# Antibody Fv substitutions against a DUF2283 domain-containing protein

The target was a bacterial DUF2283 domain-containing protein.

Target sequence: MKKVLYSKPYSYLVIEKDQDLYLTYFTGGPVEIDICVKLTKDKKSVIDKEGEVSITKIIEALKSDRNEMLSRRVTPSVRP

Starting Fv, with each chain numbered sequentially: VH: EVKLQESGGGLVQPGGSLKLSCATSGFTFSNYHMYWVRQTPEKRLEWVAYINLNGNDKYYPDTVKGRFTISRDNAKNTLYLQMSRLKSEDTAMYYCARGNWRPGMDYWGQGTTVTVSS VL: DIVLTQSPSSLSASLGDTITITCHASQNIKTSLSWYQQKPGNIPKLLIYKASNLHTGVPSRFSGSGSGTGFTLTISSLQPEDIATYYCQQMSNNVYTFGGGTKLEIK

Predicted structure:
């Protein structure tokens, strides 16, 4: 069962699937593509505690750590 | 099949009010952002209102802010636009449209006409 | 407030041509630009999102490019069904703006 938790135009999507959270966001490079990552339990806990305001910080952390992003990227992306 | 159908348009005098409805089907309404966009007689497209999934965030251009209110009833799969203090420049075809986190409004309704005239 | 200026306002071309339509933003909008097609008598239809991504079902002869303030929609191998008005659209600071439109006719 999939549930959309957060969605912001031109920005991001957070979906819960089977108790896991998946975050889709745009890479911000010269070719803007969307990537979907499976969030760690740490990041799930932050979102559970702080809500939607934490999403932007999580995205910025992923943009600054390419190895972390690549290790957690899922294909195909989890969609509604 | 995704469907959006507006209703409630008509002829109204300046200063009057109208409430538009947009009935939706074929998708999980509560998973989508919703928009109202109008097309003037000159064929210009103008965004009118935005509402997020649960209705907590609403945005309007300055041209309608304070006069128009977007709302949604997720149990009835219906989007609304309450228009007040209508002006002749509000004359247009009004569309509802859906969107998500991606840029763009991917499905549009057929529109309902609002004419503001003495 | 961001103004989008489309050029040209109208265009006449022959079948099989490649044509370009431009959209200029008064401020940097990065890649937050979409293109719509509205055929005569019809509702608008999303063609391209995030400057260069084709929406589902859009033929590959359509393409978009650009970033910052300058954006281009290109239609190659022009077909009769491409008769339409094309609009660009951006979002910045929770405000959406459409361009004035480009009417395409086929001679």
């Amino acid at each position: 069962m999939k549930k959309v938790l957060y969605s912001k135009p031109y920005s991001y999507l957070v979906i819960e699937k089977d108790q896991d959270l998946y975050l889709t966001y745009f890479t911000g490079g010269p070719v803007e593509i969307d990537i979907c990552v499976k969030l760690t339990k740490d990041k799930k806990s932050v979102i559970d505690k702080e809500g939607e305001v934490s999403i932007t910080k999580i995205i910025e952390a992923l943009k600054s750590d390419r190895n972390e992003m690549l290790s957690r990227r899922v294909t195909p992306s989890v969609r509604p | 099949e995704v469907k959006l159908q507006e209703s409630g348009g008509g002829l109204v005098q300046p200063g009057g009010s109208l409430k538009l409805s947009c009935a939706t089907s074929g998708f999980t309404f509560s998973n989508y952002h919703m928009y109202w966009v109008r097309q003037t007689p000159e064929k210009r497209l103008e965004w009118v209102a935005y509402i997020n999934l649960n209705g907590n965030d609403k945005y309007y251009p300055d041209t309608v802010k304070g006069r128009f209110t977007i709302s949604r009833d997720n149990a009835k799969n219906t989007l609304y636009l309450q228009m007040s203090r209508l002006k002749s420049e509000d004359t247009a075809m009004y569309y509802c449209a859906r969107g998500n986190w991606r840029p763009g409004m991917d499905y549009w309704g057929q529109g309902t006409t609002v004419t503001v005239s003495s | 407030d961001i103004v989008l200026t489309q050029s040209p306002s109208s265009l006449s071309a022959s079948l099989g041509d490649t044509i370009t339509i431009t959209c200029h933003a008064s401020q940097n909008i990065k890649t937050s630009l979409s293109w719509y097609q509205q055929k005569p008598g019809n509702i608008p239809k999303l063609l391209i999102y995030k400057a260069s991504n084709l929406h589902t079902g859009v033929p590959s002869r359509f393409s978009g490019s650009g970033s910052g303030t300058g954006f281009t929609l290109t239609i190659s191998s022009l077909q009769p069904e491409d008769i339409a008005t094309y609009y660009c659209q951006q979002m910045s600071n929770n405000v959406y703006t459409f361009g004035g439109g480009t009417k395409l006719e086929i001679k």

All structures and binding effects described here came from prediction, and none was measured.

## Heavy CDR-H1 and CDR-H3

The first variant, heavy H33Y, was predicted to bind far more weakly than the template, meaning the best design so far and, at this point, the starting Fv. Heavy H33 had rested against target S7, K8 and P9, hydrogen bonding to S7 through contacts that included its backbone. The tyrosine variant could not be placed reliably, so there were no new contacts to inspect. The longer ring may have been too big for this spot.

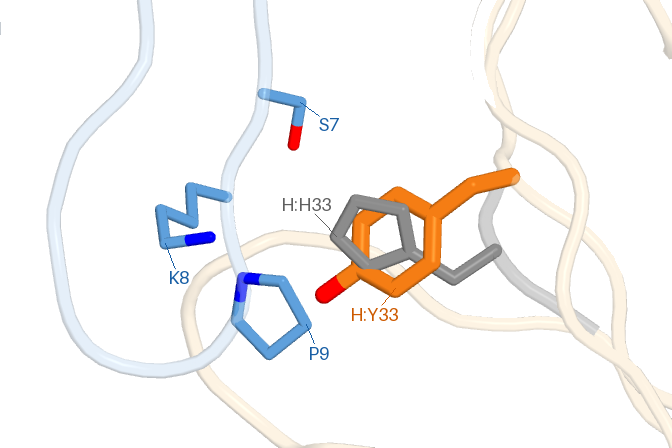
Heavy H33Y beside target S7, K8 and P9, with the old side chain in gray, the new one in orange and target residues in blue. Throughout, dashed lines are the polar contacts of just the one model drawn; only those that persist from model to model count as bonds in the text.

With heavy G104R, the Fv likely ranked far below the template as a binder. The glycine had only grazed target Y10, and the arginine variant had no dependable bound structure. Glycine takes almost no room and allows unusual backbone angles, and CDR-H3 may have needed either property here.

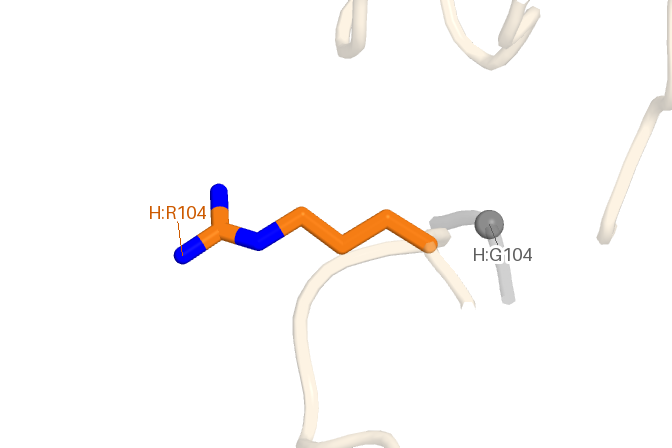
Heavy G104R, with no target residue close enough to be drawn.

The heavy N100L+R102K variant's affinity was estimated to be close to the template's. Heavy K102 kept the arginine's salt bridge to target D34, leaned on target F26 and no longer had a close like-charge approach to target R79. Heavy L100 reached target L13 and P80, whereas the asparagine had only skimmed target S7 and P9. However, heavy P103 lost its packing with target Y10 and F26, and heavy Y50 left target P9. Gains and losses may have cancelled, and the template was kept.

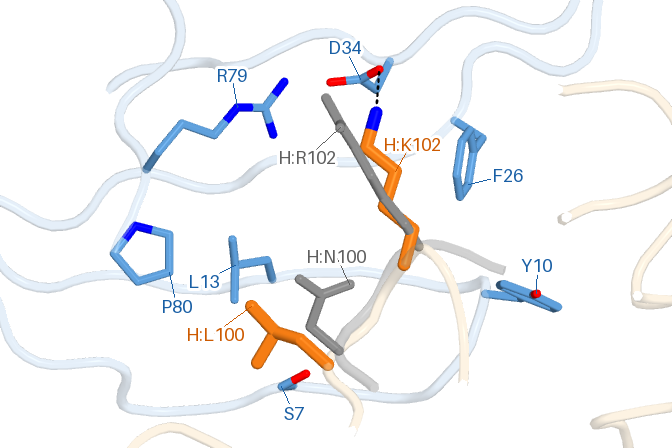
Heavy N100L+R102K among target residues including L13, F26, D34, R79 and P80.

Heavy P103V+G104Y underperformed the template by a wide margin in the predictions. Heavy P103 had sat against target Y10 and F26, but this variant yielded no trustworthy complex. Given the arginine result, the bulky residue at heavy 104 was a reasonable suspect, although the pair did not isolate it.

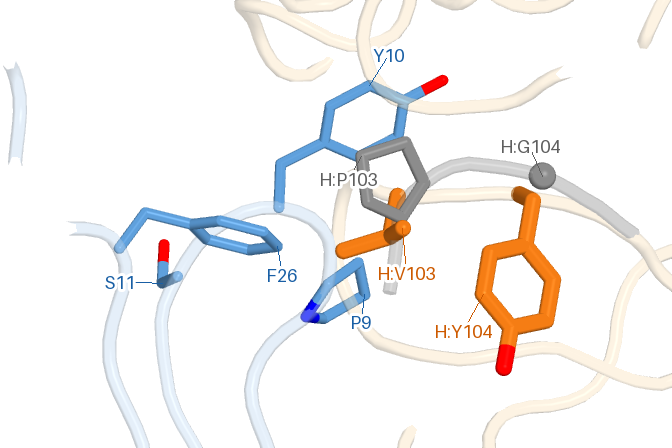
Heavy P103V+G104Y laid onto the earlier pose, near target P9, Y10, S11 and F26.

With heavy Y35H+P103V, the Fv likely ranked far above the template, and this variant replaced it. Heavy H35 made no consistent target contact where the tyrosine had brushed target P9, and heavy V103 touched the target less than the proline had. The gains lay elsewhere: heavy N31 hydrogen bonded to the backbone of target V4, heavy L53 met V4, and heavy W101 added target S11. Heavy H33, meanwhile, let go of target S7. The loops may have settled differently, but the contacts did not clearly explain so large a gain, and neither substitution could be credited alone.

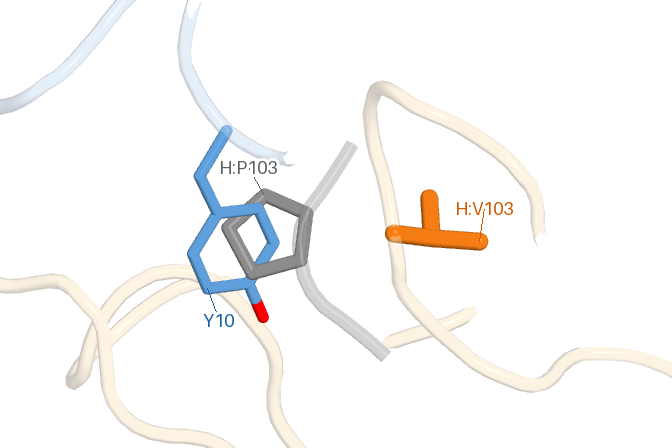
Heavy P103V beside target Y10, with the old binder laid onto the new pose.

The heavy Y32M+R102H variant's affinity was estimated to be far lower than that of the new template. Methionine preserved heavy Y32's contact with target P80. Heavy H102 stayed against target F26 and hydrogen bonded to target R79, but lost the arginine's salt bridge to target D34. A shorter, mostly neutral side chain plausibly suited this site less well than arginine or lysine.

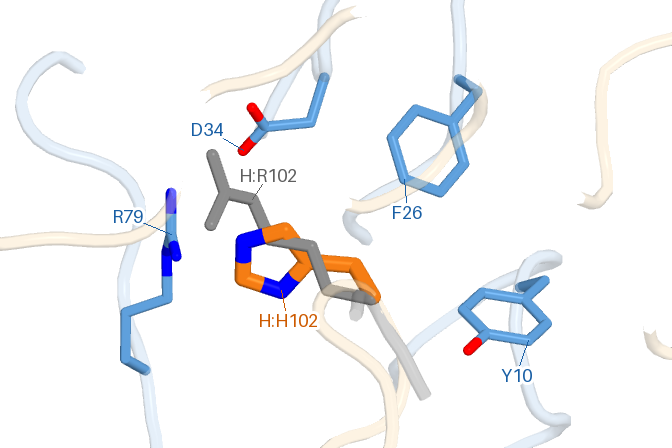
Heavy Y32M+R102H, shown at H102 with target Y10, F26, D34 and R79.

## Around target P9, Y10 and the N-terminal strand

Heavy V103T+light Y49D fell far short of the template in predicted binding. Threonine, like valine, made only glancing contact with target Y10. Light Y49, a framework residue, had packed against Y10, and the aspartate scarcely reached it. Light K50 also lost its backbone hydrogen bond with Y10, and light Y96 came away from target P9. Replacing an aromatic neighbour of Y10 with a small charged group seemed the likelier cause.

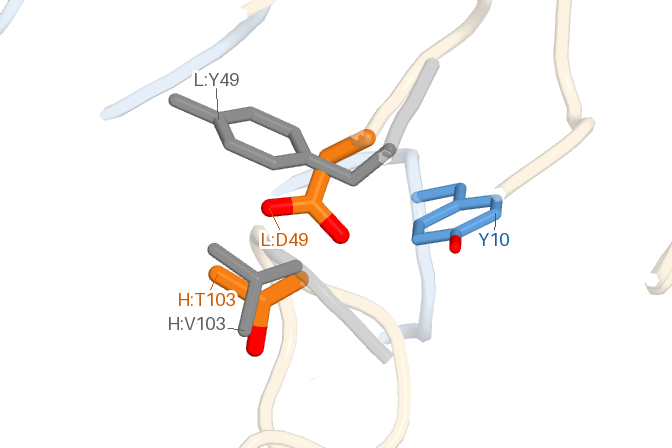
Heavy V103T+light Y49D around target Y10.

With heavy Y32D+H33S, the Fv likely ranked alongside the template, which stayed in place. Heavy D32 gave up the contact with target P80, and heavy S33 only grazed target P9, where the histidine had packed. Heavy N31 lost its hydrogen bond to target V4, and heavy L53 left V4 too. In exchange, heavy Y50 and light M91 closed on P9, and light N94 hydrogen bonded to target K8. Neighbouring residues apparently could cover for a smaller side chain at heavy 33.

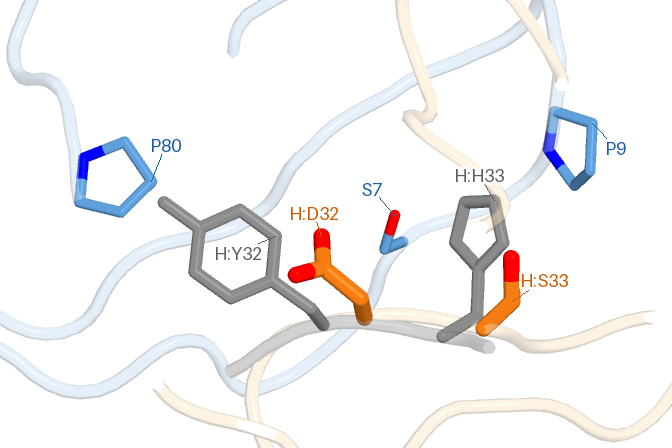
Heavy Y32D+H33S near target S7, P9 and P80.

The light Y49H variant's affinity was estimated to be far below the template's. Histidine kept only a marginal contact with target Y10, and no other contact changes appeared. This single substitution showed that light 49 mattered in its own right, probably because a smaller, more polar ring could not cover Y10 as tyrosine did.

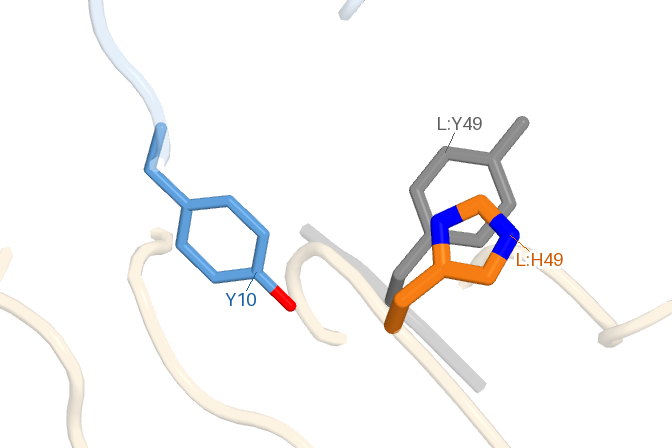
Light Y49H beside target Y10.

Heavy L53Y+light K50Y was predicted to underperform the template badly. Heavy Y53 kept target V4 and traded target Y6 and S7 for L5, including a hydrogen bond to its backbone. Light Y50 retained the lysine's contacts with target Y10 and F26 but lost the salt bridge and packing with target E32. Light T31 also let go of E32, and light Y49 slipped off Y10. Lysine offers both a hydrocarbon stem for aromatic neighbours and a charge for glutamate, so losing that combination may have been costly, though heavy Y53 could have contributed.

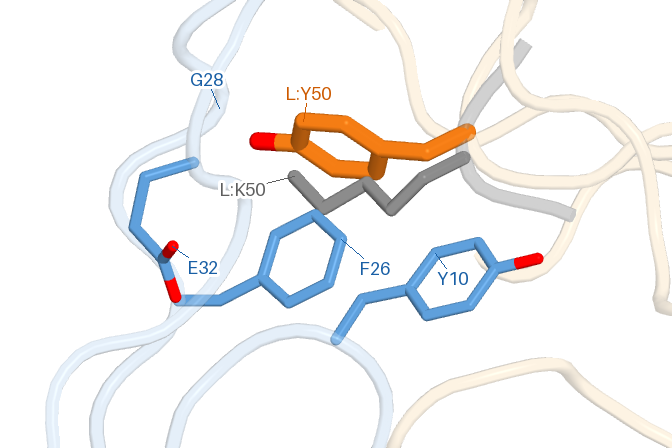
Heavy L53Y+light K50Y, shown at light Y50 with target Y10, F26, G28 and E32.

## CDR-H3 against the target's strands

With heavy W101L+G104V, the Fv likely ranked far below the template. Heavy W101 had spread across target S11, Y12, L13, T24, Y25 and F26, with a backbone-to-backbone hydrogen bond to target Y10. No reliable binding mode emerged for the variant. Leucine offered much less surface than the indole, and valine added bulk where glycine had been, so either could have been responsible.

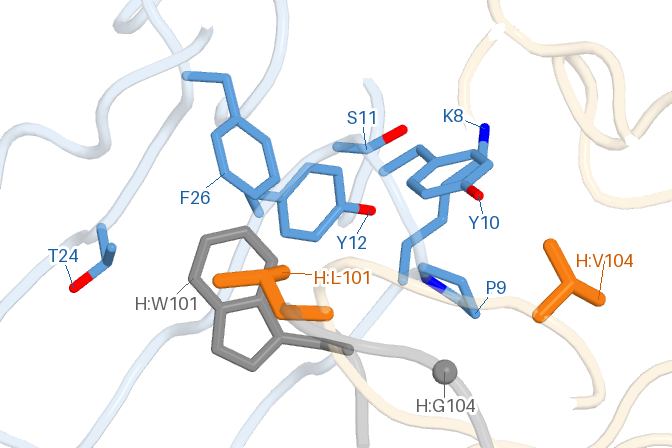
Heavy W101L+G104V near target residues including Y10, S11, Y12, T24 and F26.

The heavy Y32N+R102Y variant's affinity was estimated to be much lower than the template's. Heavy N32 lost target P80. Heavy Y102 lay against target F26 and D34, but offered D34 a neutral hydrogen bond in place of a salt bridge. Heavy W101 lost target Y25 and light Y49 lost target Y10, while new contacts formed at target S7 and P9. Since an earlier variant had given up P80 without a net penalty, suspicion fell mainly on heavy 102.

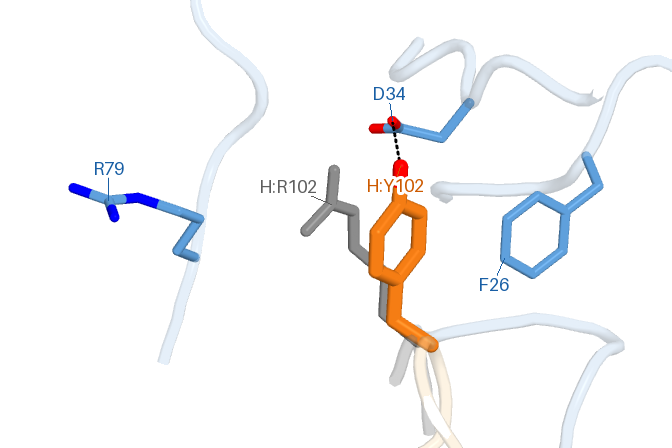
Heavy Y32N+R102Y, shown at Y102 with target F26, D34 and R79.

Heavy N31Q+W101F trailed the template by a large predicted margin. Heavy N31 had touched target V4 and hydrogen bonded to its backbone, but the variant's position on the target was too uncertain to read contacts from. Glutamine may have been too long for that bond, and phenylalanine, although aromatic, may have been too small to span the tryptophan's patch.

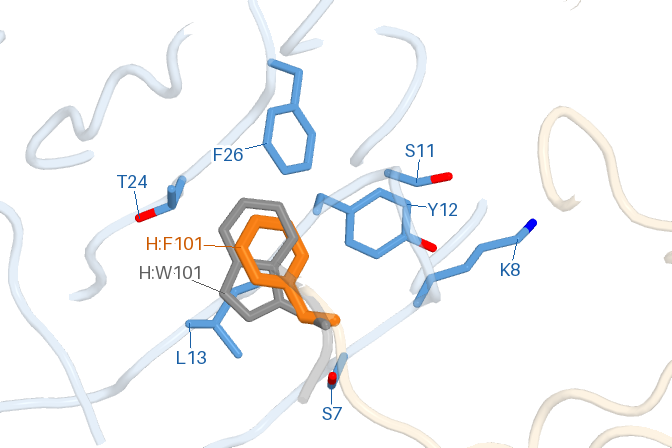
Heavy N31Q+W101F, shown at F101 with target residues including S11, Y12, L13, T24 and F26.

With heavy N100D, the Fv likely ranked above the template, and the substitution was carried forward. Neither asparagine nor aspartate touched the target consistently, but heavy H33 regained its hydrogen bond and packing with target S7. The effect was presumably indirect, perhaps through loop shape or overall charge; the contacts did not settle which.

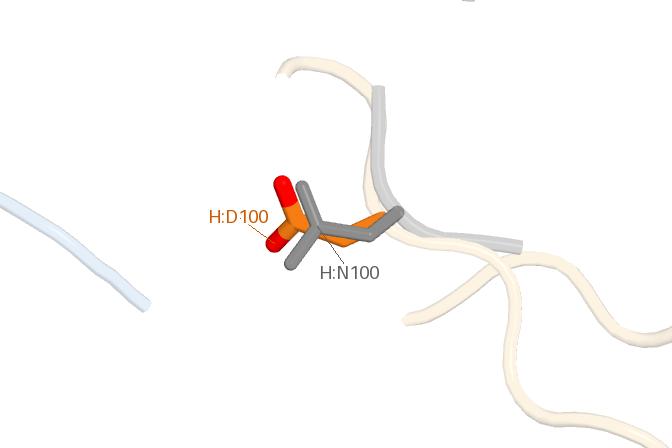
Heavy N100D, with no target residue near enough to be drawn.

The heavy H33N+R102D variant's affinity was estimated to be far lower than that of the updated template. Heavy H33 had engaged target S7 and P9, while heavy R102 lay against target F26, D34 and R79, by then without its salt bridge. The variant could not be modelled convincingly on the target. Aspartate might have complemented R79, but it would also have put a negative charge near D34 and removed the long stem beside F26. The share due to heavy N33 remained unknown.

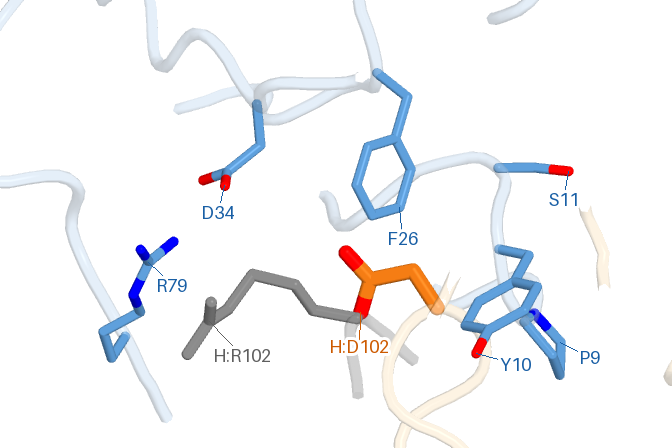
Heavy H33N+R102D laid onto the earlier pose, shown at D102 with target residues including F26, D34 and R79.

Heavy W101K was predicted to underperform the template severely. The tryptophan's broad contact with the target's strands gave way to a complex too uncertain to interpret. This single substitution confirmed how heavily the predictions depended on heavy 101. A thin, charged side chain was probably a poor replacement for a wide ring on a largely aromatic and hydrophobic patch.

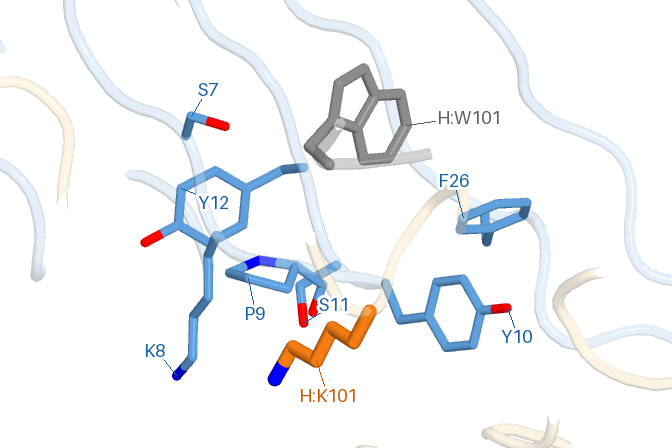
Heavy W101K laid onto the earlier pose, near target residues including Y10, S11, Y12 and F26.

## CDR-H2 and the light chain beside target Y10

With heavy L53I+light S34T, the Fv likely ranked above the template and became the next one. Heavy I53 lay against target V4 and L5, where leucine had met V4 and S7. Light T34 hydrogen bonded to target Y10, which the serine had only brushed. Heavy V103 also gained a backbone hydrogen bond with Y10, and heavy Y50 settled against target P9. A better hydrophobic fit and a better-positioned hydroxyl were both plausible, but the substitutions were not tested separately.

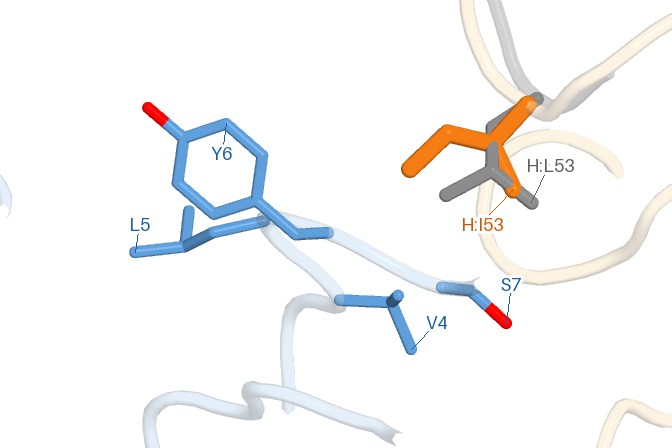
Heavy L53I+light S34T, shown at I53 with target V4, L5, Y6 and S7.

The heavy H35Y+light M91Y variant's affinity was estimated to be close to the template's, and it was not adopted. The restored heavy Y35 grazed target P9, and light Y91 touched both P9 and target Y10, where methionine had touched only Y10. Heavy Y32 and H33 gained hydrogen bonds to the backbones of target P80 and S7, respectively. Against that, light S32 and Y49 lost their packing with Y10, and light K50 lost its hydrogen bond there. The contacts seemed to have been redistributed with no net benefit.

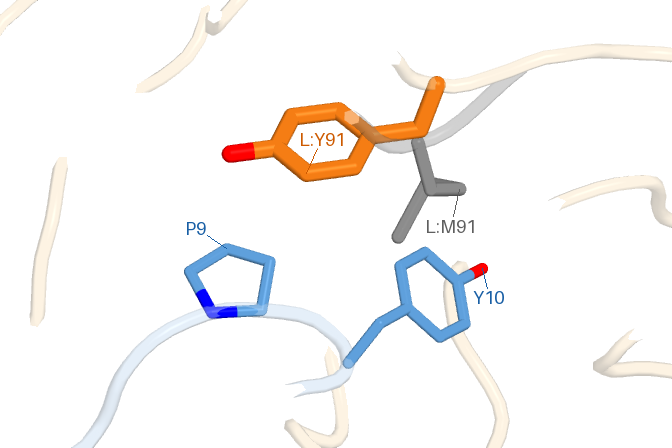
Heavy H35Y+light M91Y, shown at light Y91 with target P9 and Y10.

## The interface as a whole

The best design carried heavy Y35H+L53I+N100D+P103V and light S34T. It was predicted to bind far better than the starting Fv, with a confidently modelled interface.

Final sequence: VH: EVKLQESGGGLVQPGGSLKLSCATSGFTFSNYHMHWVRQTPEKRLEWVAYININGNDKYYPDTVKGRFTISRDNAKNTLYLQMSRLKSEDTAMYYCARGDWRVGMDYWGQGTTVTVSS VL: DIVLTQSPSSLSASLGDTITITCHASQNIKTSLTWYQQKPGNIPKLLIYKASNLHTGVPSRFSGSGSGTGFTLTISSLQPEDIATYYCQQMSNNVYTFGGGTKLEIK

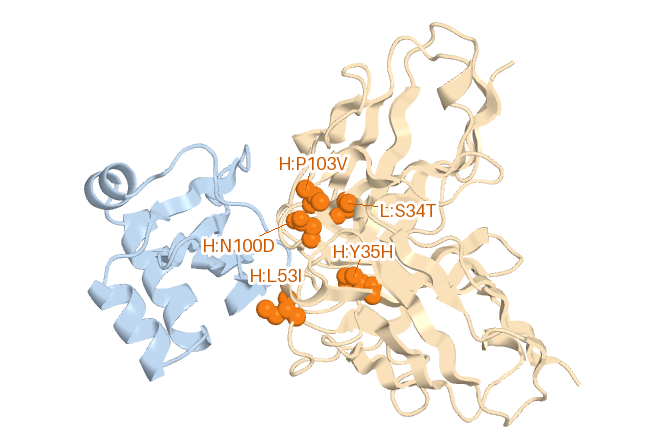
The whole final complex, with the target in pale blue, the binder in pale orange and side chains that differ from the start as orange spheres.

The predictions favored a binder built around two aromatic residues. One was its own heavy W101, laid across target S11 to L13 and T24 to F26; every variant that replaced it fared far worse. The other was target Y10, surrounded by light S32, Y49, K50 and M91 and hydrogen bonded by light T34 and K50 and by the heavy CDR-H3 backbone. Light 49 was best left as tyrosine.

Around that core, the predictions favored long, positive side chains at light 50, facing target E32, and at heavy 102, beside target F26. Evidence for both came from paired substitutions, and the final design lacked the salt bridge to target D34, so length may have mattered as much as charge at heavy 102. Along the target's N-terminal stretch, the best design used heavy N31 for backbone hydrogen bonds, aliphatic heavy I53 against V4 and L5, and heavy H33 at S7 and P9. Aspartate was preferred to asparagine at heavy 100 despite making no steady contact.

The changes to avoid, by these predictions, were tyrosine at heavy 33, smaller residues at heavy 101 or light 49, neutral or acidic replacements at heavy 102, loss of the lysine at light 50, and added bulk at heavy G104.